User: The target is a type II toxin-antitoxin system RelE/ParE family toxin.

Target sequence: MIKNFADTETERLFATGKSRRLPPDILRRVVKRLTQLDAATMVEDLRIPPSNRLEPLGGNRSGQWSVRINDQWRLCFRFVGGDALDVEIVDYH

Starting nanobody, numbered sequentially along the chain: QLQLVESGGGLVQAGGSLRLSCTASGSYFGIGWFRQGPGKEREFVASIFVTGGFTYYVDSVKGRFTISRDNAKNTLYLQMNSLKSEDTAVYYCAAFTLSEDGVEQHWGKGTRVTVSS

Predicted starting complex, target first:
Amino acid sequence: MIKNFADTETERLFATGKSRRLPPDILRRVVKRLTQLDAATMVEDLRIPPSNRLEPLGGNRSGQWSVRINDQWRLCFRFVGGDALDVEIVDYH
Amino acid sequence: QLQLVESGGGLVQAGGSLRLSCTASGSYFGIGWFRQGPGKEREFVASIFVTGGFTYYVDSVKGRFTISRDNAKNTLYLQMNSLKSEDTAVYYCAAFTLSEDGVEQHWGKGTRVTVSS
């Protein structure tokens, strides 16, 4: 389950159903990824579908995971004890 | 079509409590409460993400209001405690749905809450 967000704009999308920063054309995918993350009991649940491209992150994001939204955007998070923490939508472009 | 019907509004003294209900039909990923006070713009109050039940509140109601949902009845609740005159507003139920190109908000007709001092 999602417990908190690292990103105010992602939190606002959850809270109000609106976003100022995110392009409208990715909002459907963002909501789908957040729904999958919220339903997950273990991080490996997110390997399906394979298009999620679930990957552990390294470097300054060591201890985090990502799932792909599209070529530009990823959902990043920590996954601890069935909970998703520091959930953030990250621009990789 | 998504349908939202609010109930439970009324007149209450400051310090009192009310419980709002919203019966929601259809599919949505999030649902919540907004309010519009006299001469003010509609503002966010509280919401719940349907899958895991993550809740979010505006700061002014934290600790006083509790949002909850009965999945079996498709009913959203807002328990409002320690009411203040500033809480006087029309309270709207809103559901958040996915469309072809984004997220849409769908609104109920509202229920009036008046807090007298």

Model: All structures and binding effects discussed here are predicted by computation, not measured.

User: What happens on changing the binder's threonine 51 to alanine and serine 99 to threonine?

Model: Predicted binding is about the same, so the starting sequence remains the template, the best design so far. Ala51 still rests against target Thr35. Position 99 hydrogen-bonds to target Arg28 through its backbone, which either residue can supply.

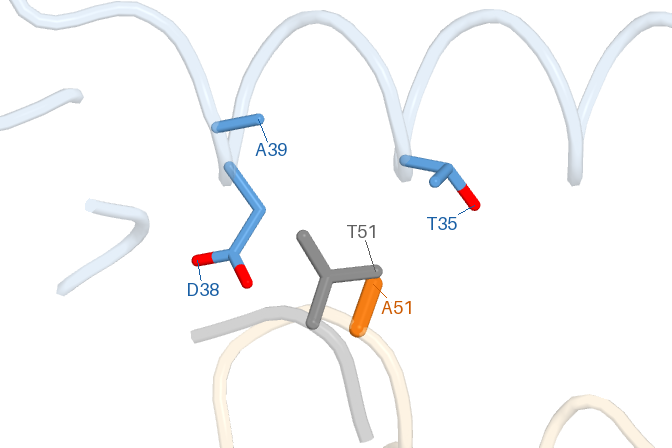
Threonine 51 to alanine, with the old side chain gray, the new one orange, and target Thr35, Asp38 and Ala39 blue. Here and below, any dashes link polar atoms that lie close in one sampled model; the description keeps to bonds found in a majority of the models.

User: What about phenylalanine 54 to tyrosine with glutamate 100 to serine?

Model: This design is predicted to bind better and becomes the template. Tyr54 keeps the ring's contacts with target Lys3, Phe5 and Phe14 and adds a hydrogen bond to Glu11. Position 100 only grazes target Arg28 either way. The added hydroxyl is a plausible cause, though the substitutions come together.

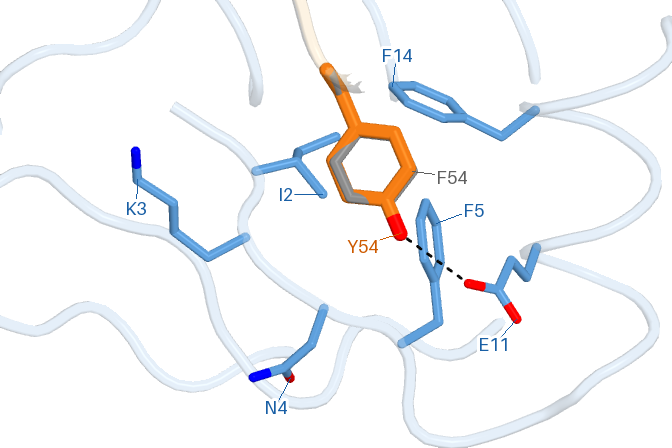
Phenylalanine 54 to tyrosine, with target Lys3, Phe5, Glu11 and Phe14.

User: And tyrosine 54 to serine with phenylalanine 96 to asparagine?

Model: The pair is disfavored by the calculation and is dropped. Ser54 trades the tyrosine's contacts for hydrogen bonds to target Asp38 and the Ile2 backbone. Asn96 only brushes target Thr16 and Gly17, where the phenyl ring lay. This design alone cannot separate the two effects.

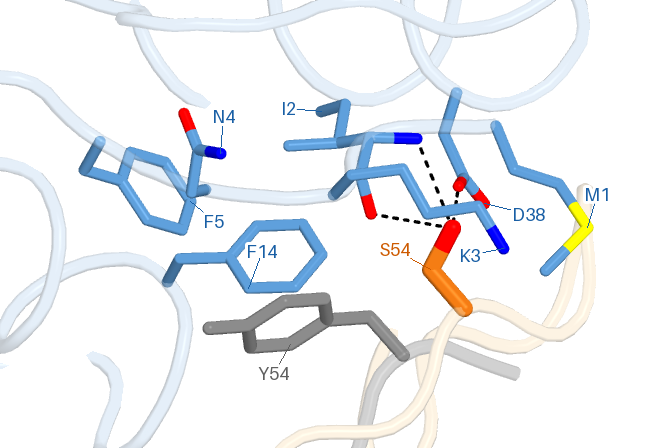
Tyrosine 54 to serine, with target Ile2, Lys3, Phe5, Phe14 and Asp38.

User: How do tyrosine 56 to serine and valine 103 to phenylalanine fare?

Model: They come out far behind in the prediction, so the template stays. Tyr56 lies against target Glu11 and Ala15, which serine hardly reaches. Phe103 keeps valine's contacts with target Gly17 and Leu27 and adds Leu13 and Lys18. Either the missing ring at 56 or the added bulk at 103 could be responsible.

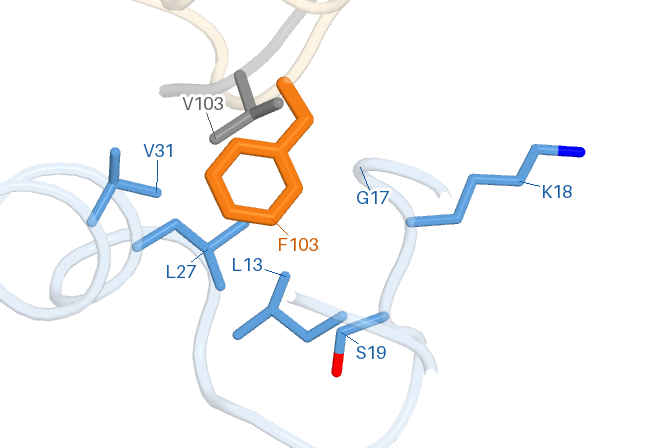
Valine 103 to phenylalanine, with target Leu13, Gly17, Lys18 and Leu27.

User: What of serine 47 to phenylalanine with glycine 53 to aspartate?

Model: This design is predicted to bind far worse and is set aside. In the template, Ser47 hydrogen-bonds to the backbone of target Ala15, and Gly53 sits near target Asp38. The variant has no reliable pose, so any explanation is inference: phenylalanine removes the hydroxyl and adds bulk, while aspartate may repel Asp38.

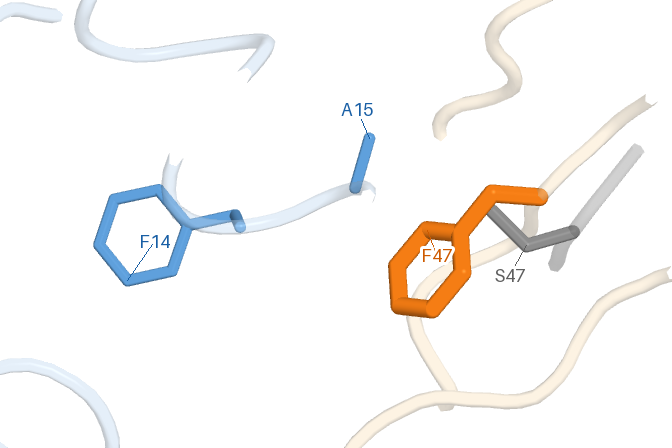
Serine 47 to phenylalanine, with target Phe14 and Ala15.

User: What does phenylalanine 49 to threonine do?

Model: It is favored by the calculation and joins the template. Phe49 touches target Phe14, Thr35 and Asp38, whereas Thr49 keeps only Phe14. Nearby, binder Phe29 gains contact with target Phe14, and the hydrogen bond to target Asp38 passes from the binder's Gly52 backbone to Thr51. A smaller residue may let this loop settle better around the acidic side chain.

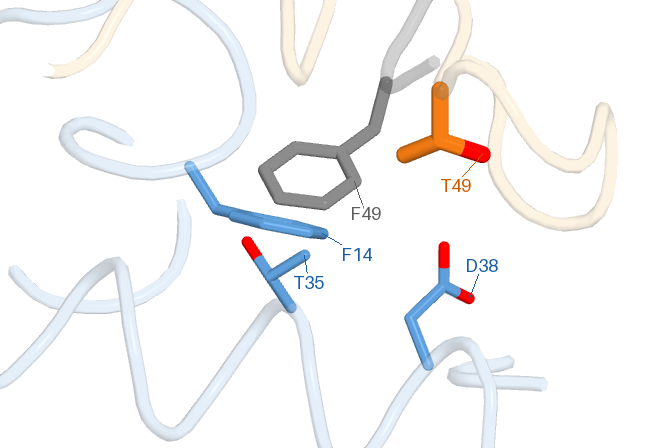
Phenylalanine 49 to threonine, with target Phe14, Thr35 and Asp38.

User: And serine 100 to glutamate, restoring the starting residue?

Model: The prediction is essentially unchanged, and the template keeps Ser100. Both residues merely skim target Arg28, so the opposite charge brings no evident benefit. This suggests that the earlier paired gain comes from Tyr54.

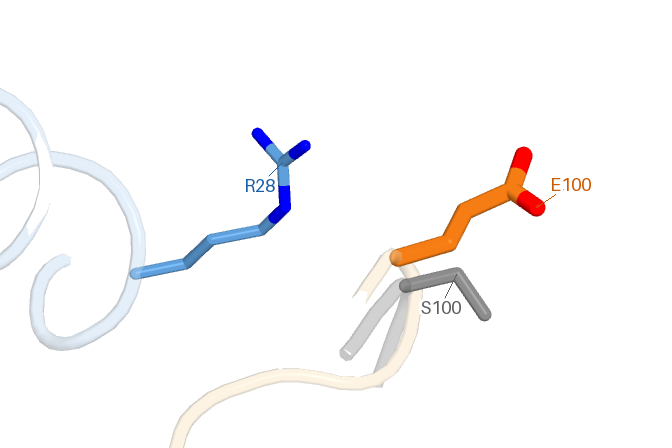
Serine 100 to glutamate, with target Arg28.

User: What about tyrosine 54 to serine by itself?

Model: It comes out ahead in the prediction and is carried forward. The ring's contacts with target Lys3, Asn4, Phe5 and Glu11 give way to hydrogen bonds with Asp38 and the Ile2 backbone. Binder Thr49 takes over Thr51's bond to Asp38, and binder Tyr56 reaches target Phe5. Small hydroxyl side chains seem to suit this polar patch. The earlier loss with Ser54 may therefore reflect Asn96, although that design also has Phe49.

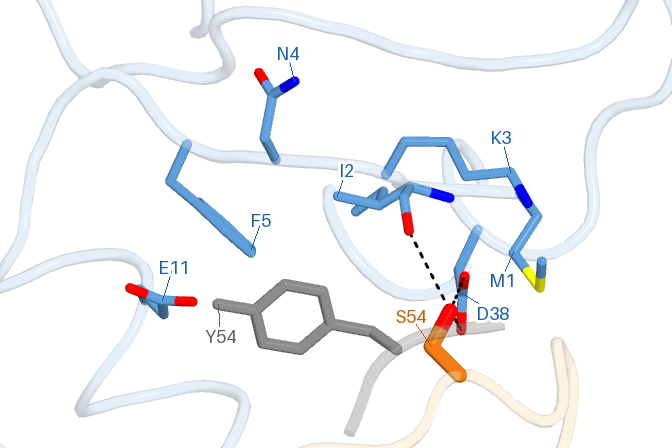
Tyrosine 54 to serine, with target Ile2, Phe5, Glu11 and Asp38.

User: How about glycine 52 to serine with serine 54 to aspartate?

Model: The design is predicted to bind worse, and neither substitution is kept. Ser52 gains contact with target Met1 and hydrogen bonds to Asp38. Asp54 also touches Met1, but loses serine's hydrogen bonds and puts a negative charge beside Asp38. That repulsion may outweigh the new contacts.

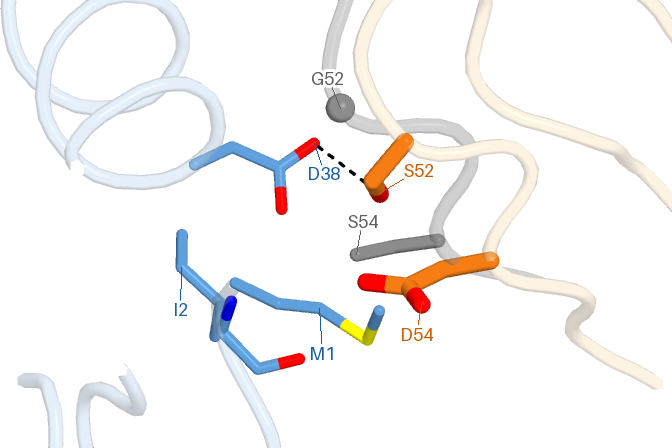
Glycine 52 to serine and serine 54 to aspartate, with target Met1, Ile2 and Asp38.

User: And serine 100 to tryptophan with glutamate 104 to tyrosine?

Model: The calculation disfavors them, leaving the template as it is. Trp100 gains a backbone hydrogen bond to target Arg28, while position 104 makes no lasting target contact before or after. Binder Val103 and Gln105 lose their contacts with target Leu13 and Gly17, respectively. The loop may shift, but contacts at the substituted positions do not explain the result.

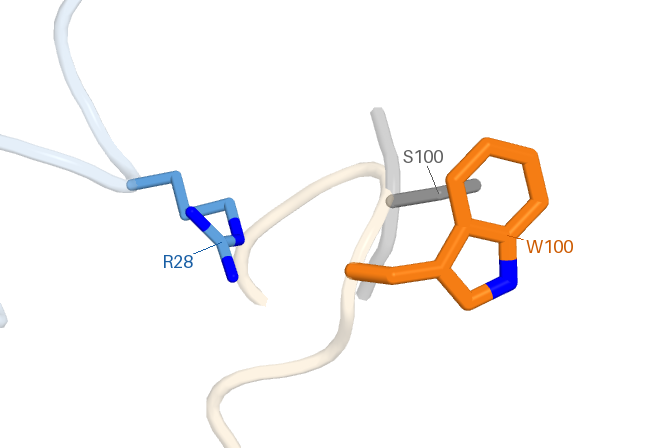
Serine 100 to tryptophan, with target Arg28.

User: What happens with glycine 52 to phenylalanine?

Model: It falls far behind in the prediction and is dropped. Glycine scarcely meets target Met1 and Asp38, while the ring presses against both, plus Ile2 and Phe14. However, binder Ser54 loses its bond to the Ile2 backbone, and binder Thr51 leaves target Ala39. The bulk probably displaces neighbors whose contacts matter more.

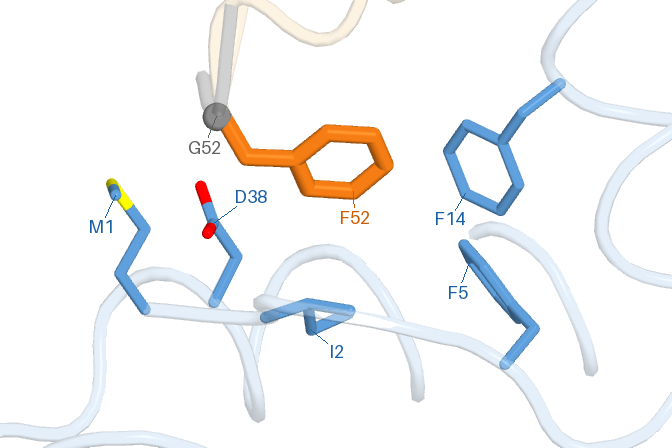
Glycine 52 to phenylalanine, with the old binder laid onto the new pose beside target Met1, Ile2, Phe14 and Asp38.

User: What about phenylalanine 96 to asparagine alone?

Model: Predicted binding is far worse, so Phe96 stays. Its ring covers target Ala15, Thr16 and Gly17, whereas asparagine retains only Gly17. Binder Leu98, Val103 and Gln105 also lose contacts. A broad, flat side chain appears to suit these small target residues at the end of a helix, and it may support the surrounding binder loop.

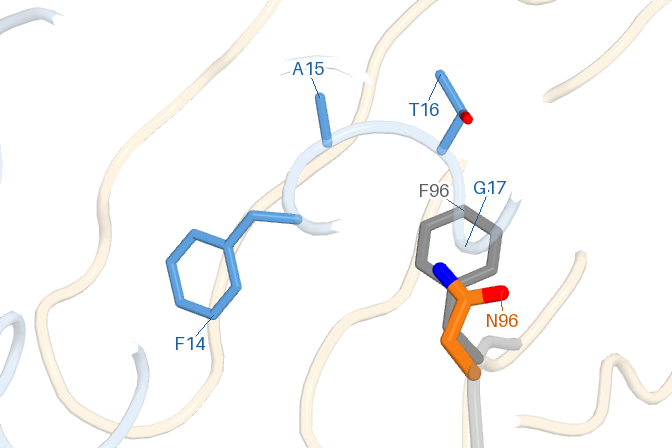
Phenylalanine 96 to asparagine, with target Ala15, Thr16 and Gly17.

User: And phenylalanine 96 to asparagine together with glutamine 105 to threonine?

Model: This pair is strongly disfavored by the calculation and is not kept. Asn96 now hydrogen-bonds to the backbone of target Thr16, which apparently cannot replace the ring. The shorter Thr105 loses glutamine's own bond to that backbone and its close contact with target Gly17 and Lys18. Since Asn96 is costly alone, threonine's share is unclear.

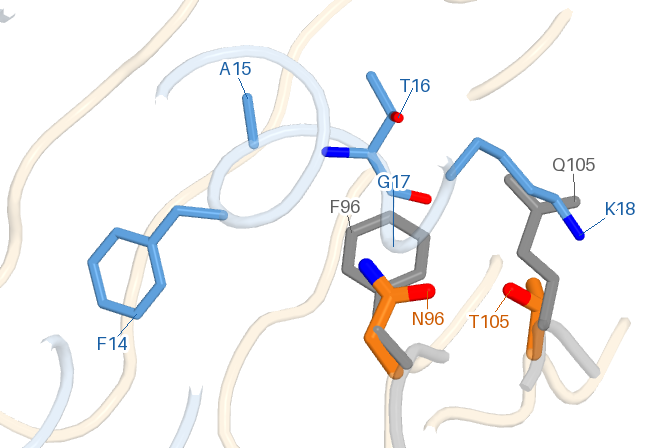
Phenylalanine 96 to asparagine and glutamine 105 to threonine, with target Ala15, Thr16, Gly17 and Lys18.

User: How do glutamate 104 to isoleucine and glutamine 105 to tyrosine fare?

Model: They come out far behind in the prediction, and the template holds. The variant cannot be placed reliably on the target, so its contacts are unknown. In the template, Gln105 engages target Thr16, Gly17 and Lys18 while Glu104 has no steady partner, making position 105 the likelier cause.

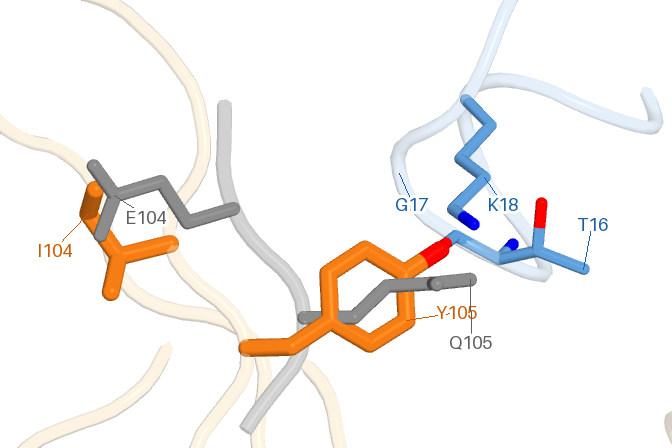
Glutamate 104 to isoleucine and glutamine 105 to tyrosine, with target Thr16, Gly17 and Lys18.

User: What does tyrosine 56 to proline do?

Model: It is predicted to bind worse, so Tyr56 is retained. Tyrosine lies against target Phe5, Glu11 and Ala15, while proline only brushes the latter two. Binder Thr49 also loses its hydrogen bond to target Asp38, and Ser54 its bond to target Ile2. Besides removing the aromatic surface, proline may distort the backbone that positions these neighbors.

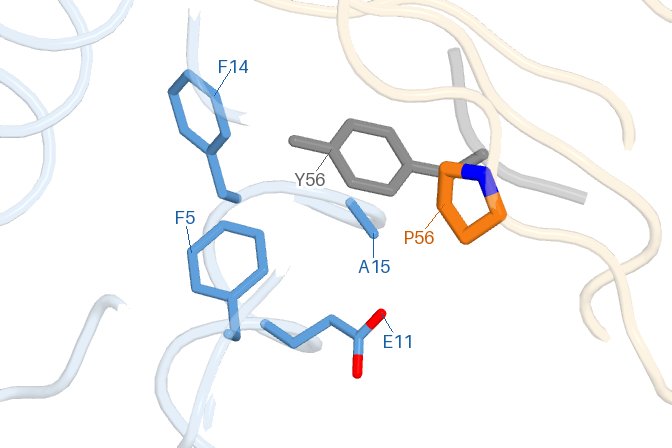
Tyrosine 56 to proline, with target Phe5, Glu11 and Ala15.

User: What about serine 47 to isoleucine?

Model: The calculation strongly disfavors it, and Ser47 stays. No dependable pose emerges, but isoleucine's side chain cannot make serine's hydrogen bond to the backbone of target Ala15. Together with the Phe47 design, this suggests a tight site that needs a small polar residue.

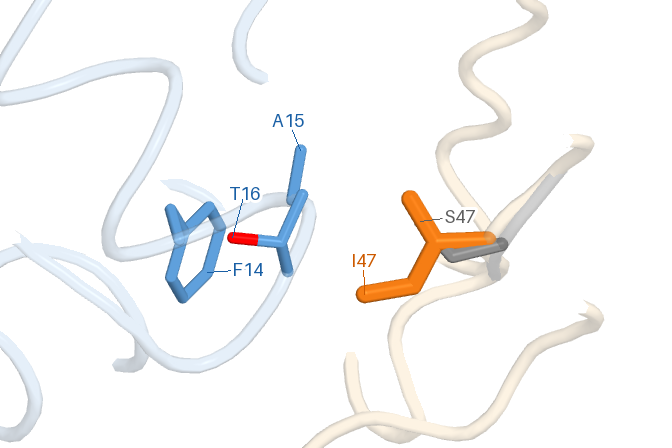
Serine 47 to isoleucine, with the variant laid onto the earlier design's pose beside target Phe14, Ala15 and Thr16.

User: And glutamine 105 to tyrosine alone?

Model: This design is predicted to bind far worse and is dropped, so Tyr105 is costly even without Ile104. It keeps the hydrogen bond to the target's Thr16 backbone and the contacts with Gly17 and Lys18, so its own contacts do not explain the loss. Elsewhere, binder Phe96, Leu98 and Val103 lose target Ala15, Lys32 and Leu13, respectively, hinting that the ring pushes the loop out of place.

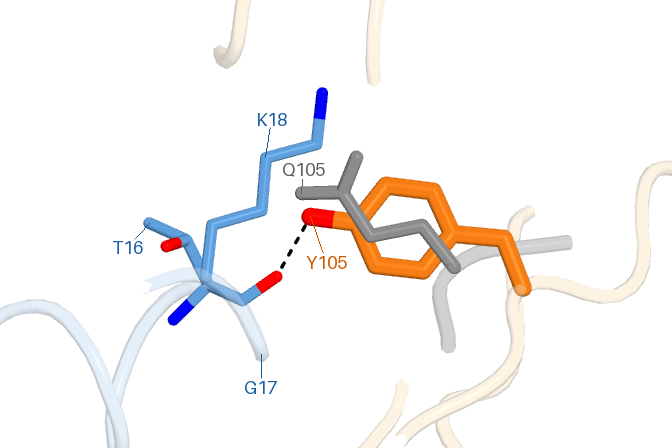
Glutamine 105 to tyrosine, with target Thr16, Gly17 and Lys18.

User: Which design ranks best overall?

Model: Relative to the start, the best design carries phenylalanine 49 to threonine, phenylalanine 54 to serine and glutamate 100 to serine. It is predicted to bind far better, with a confidently modelled interface.

Its sequence: QLQLVESGGGLVQAGGSLRLSCTASGSYFGIGWFRQGPGKEREFVASITVTGGSTYYVDSVKGRFTISRDNAKNTLYLQMNSLKSEDTAVYYCAAFTLSSDGVEQHWGKGTRVTVSS

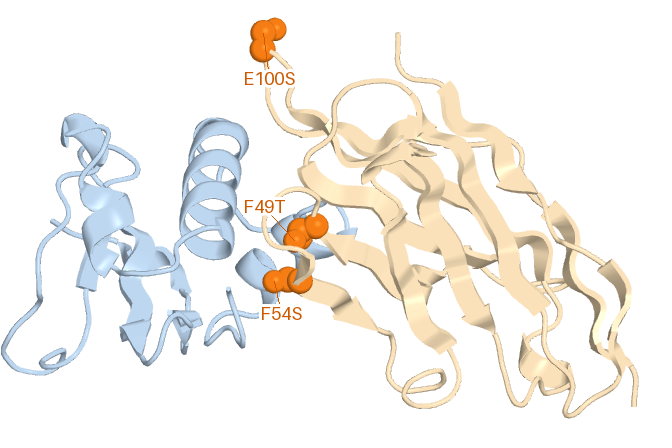
The whole final complex, with the target pale blue, the binder pale orange and the side chains that differ from the start as orange spheres.

User: What does this target want from a binder?

Model: Around target Asp38 and Ile2, the predictions favor small hydroxyl side chains at binder positions 49 and 54, with glycine kept at 52. Along target Ala15 to Lys18, they favor a small hydrogen-bonding serine at binder position 47, an aromatic ring at 96 and a slender, polar glutamine at 105. Binder Tyr56 supplies a ring against target Phe5, Glu11 and Ala15, while binder Phe29, Leu98 and Val103 add nonpolar contacts. Modest substitutions at 51, 99 and 100 make little predicted difference.

The predictions argue against bulk at 47, 52 and 105, against losing the rings at 56 and 96, and probably against negative charge near target Asp38. They tend to favor side chains that leave room for their neighbors to fit, even when a larger one would touch more of the target.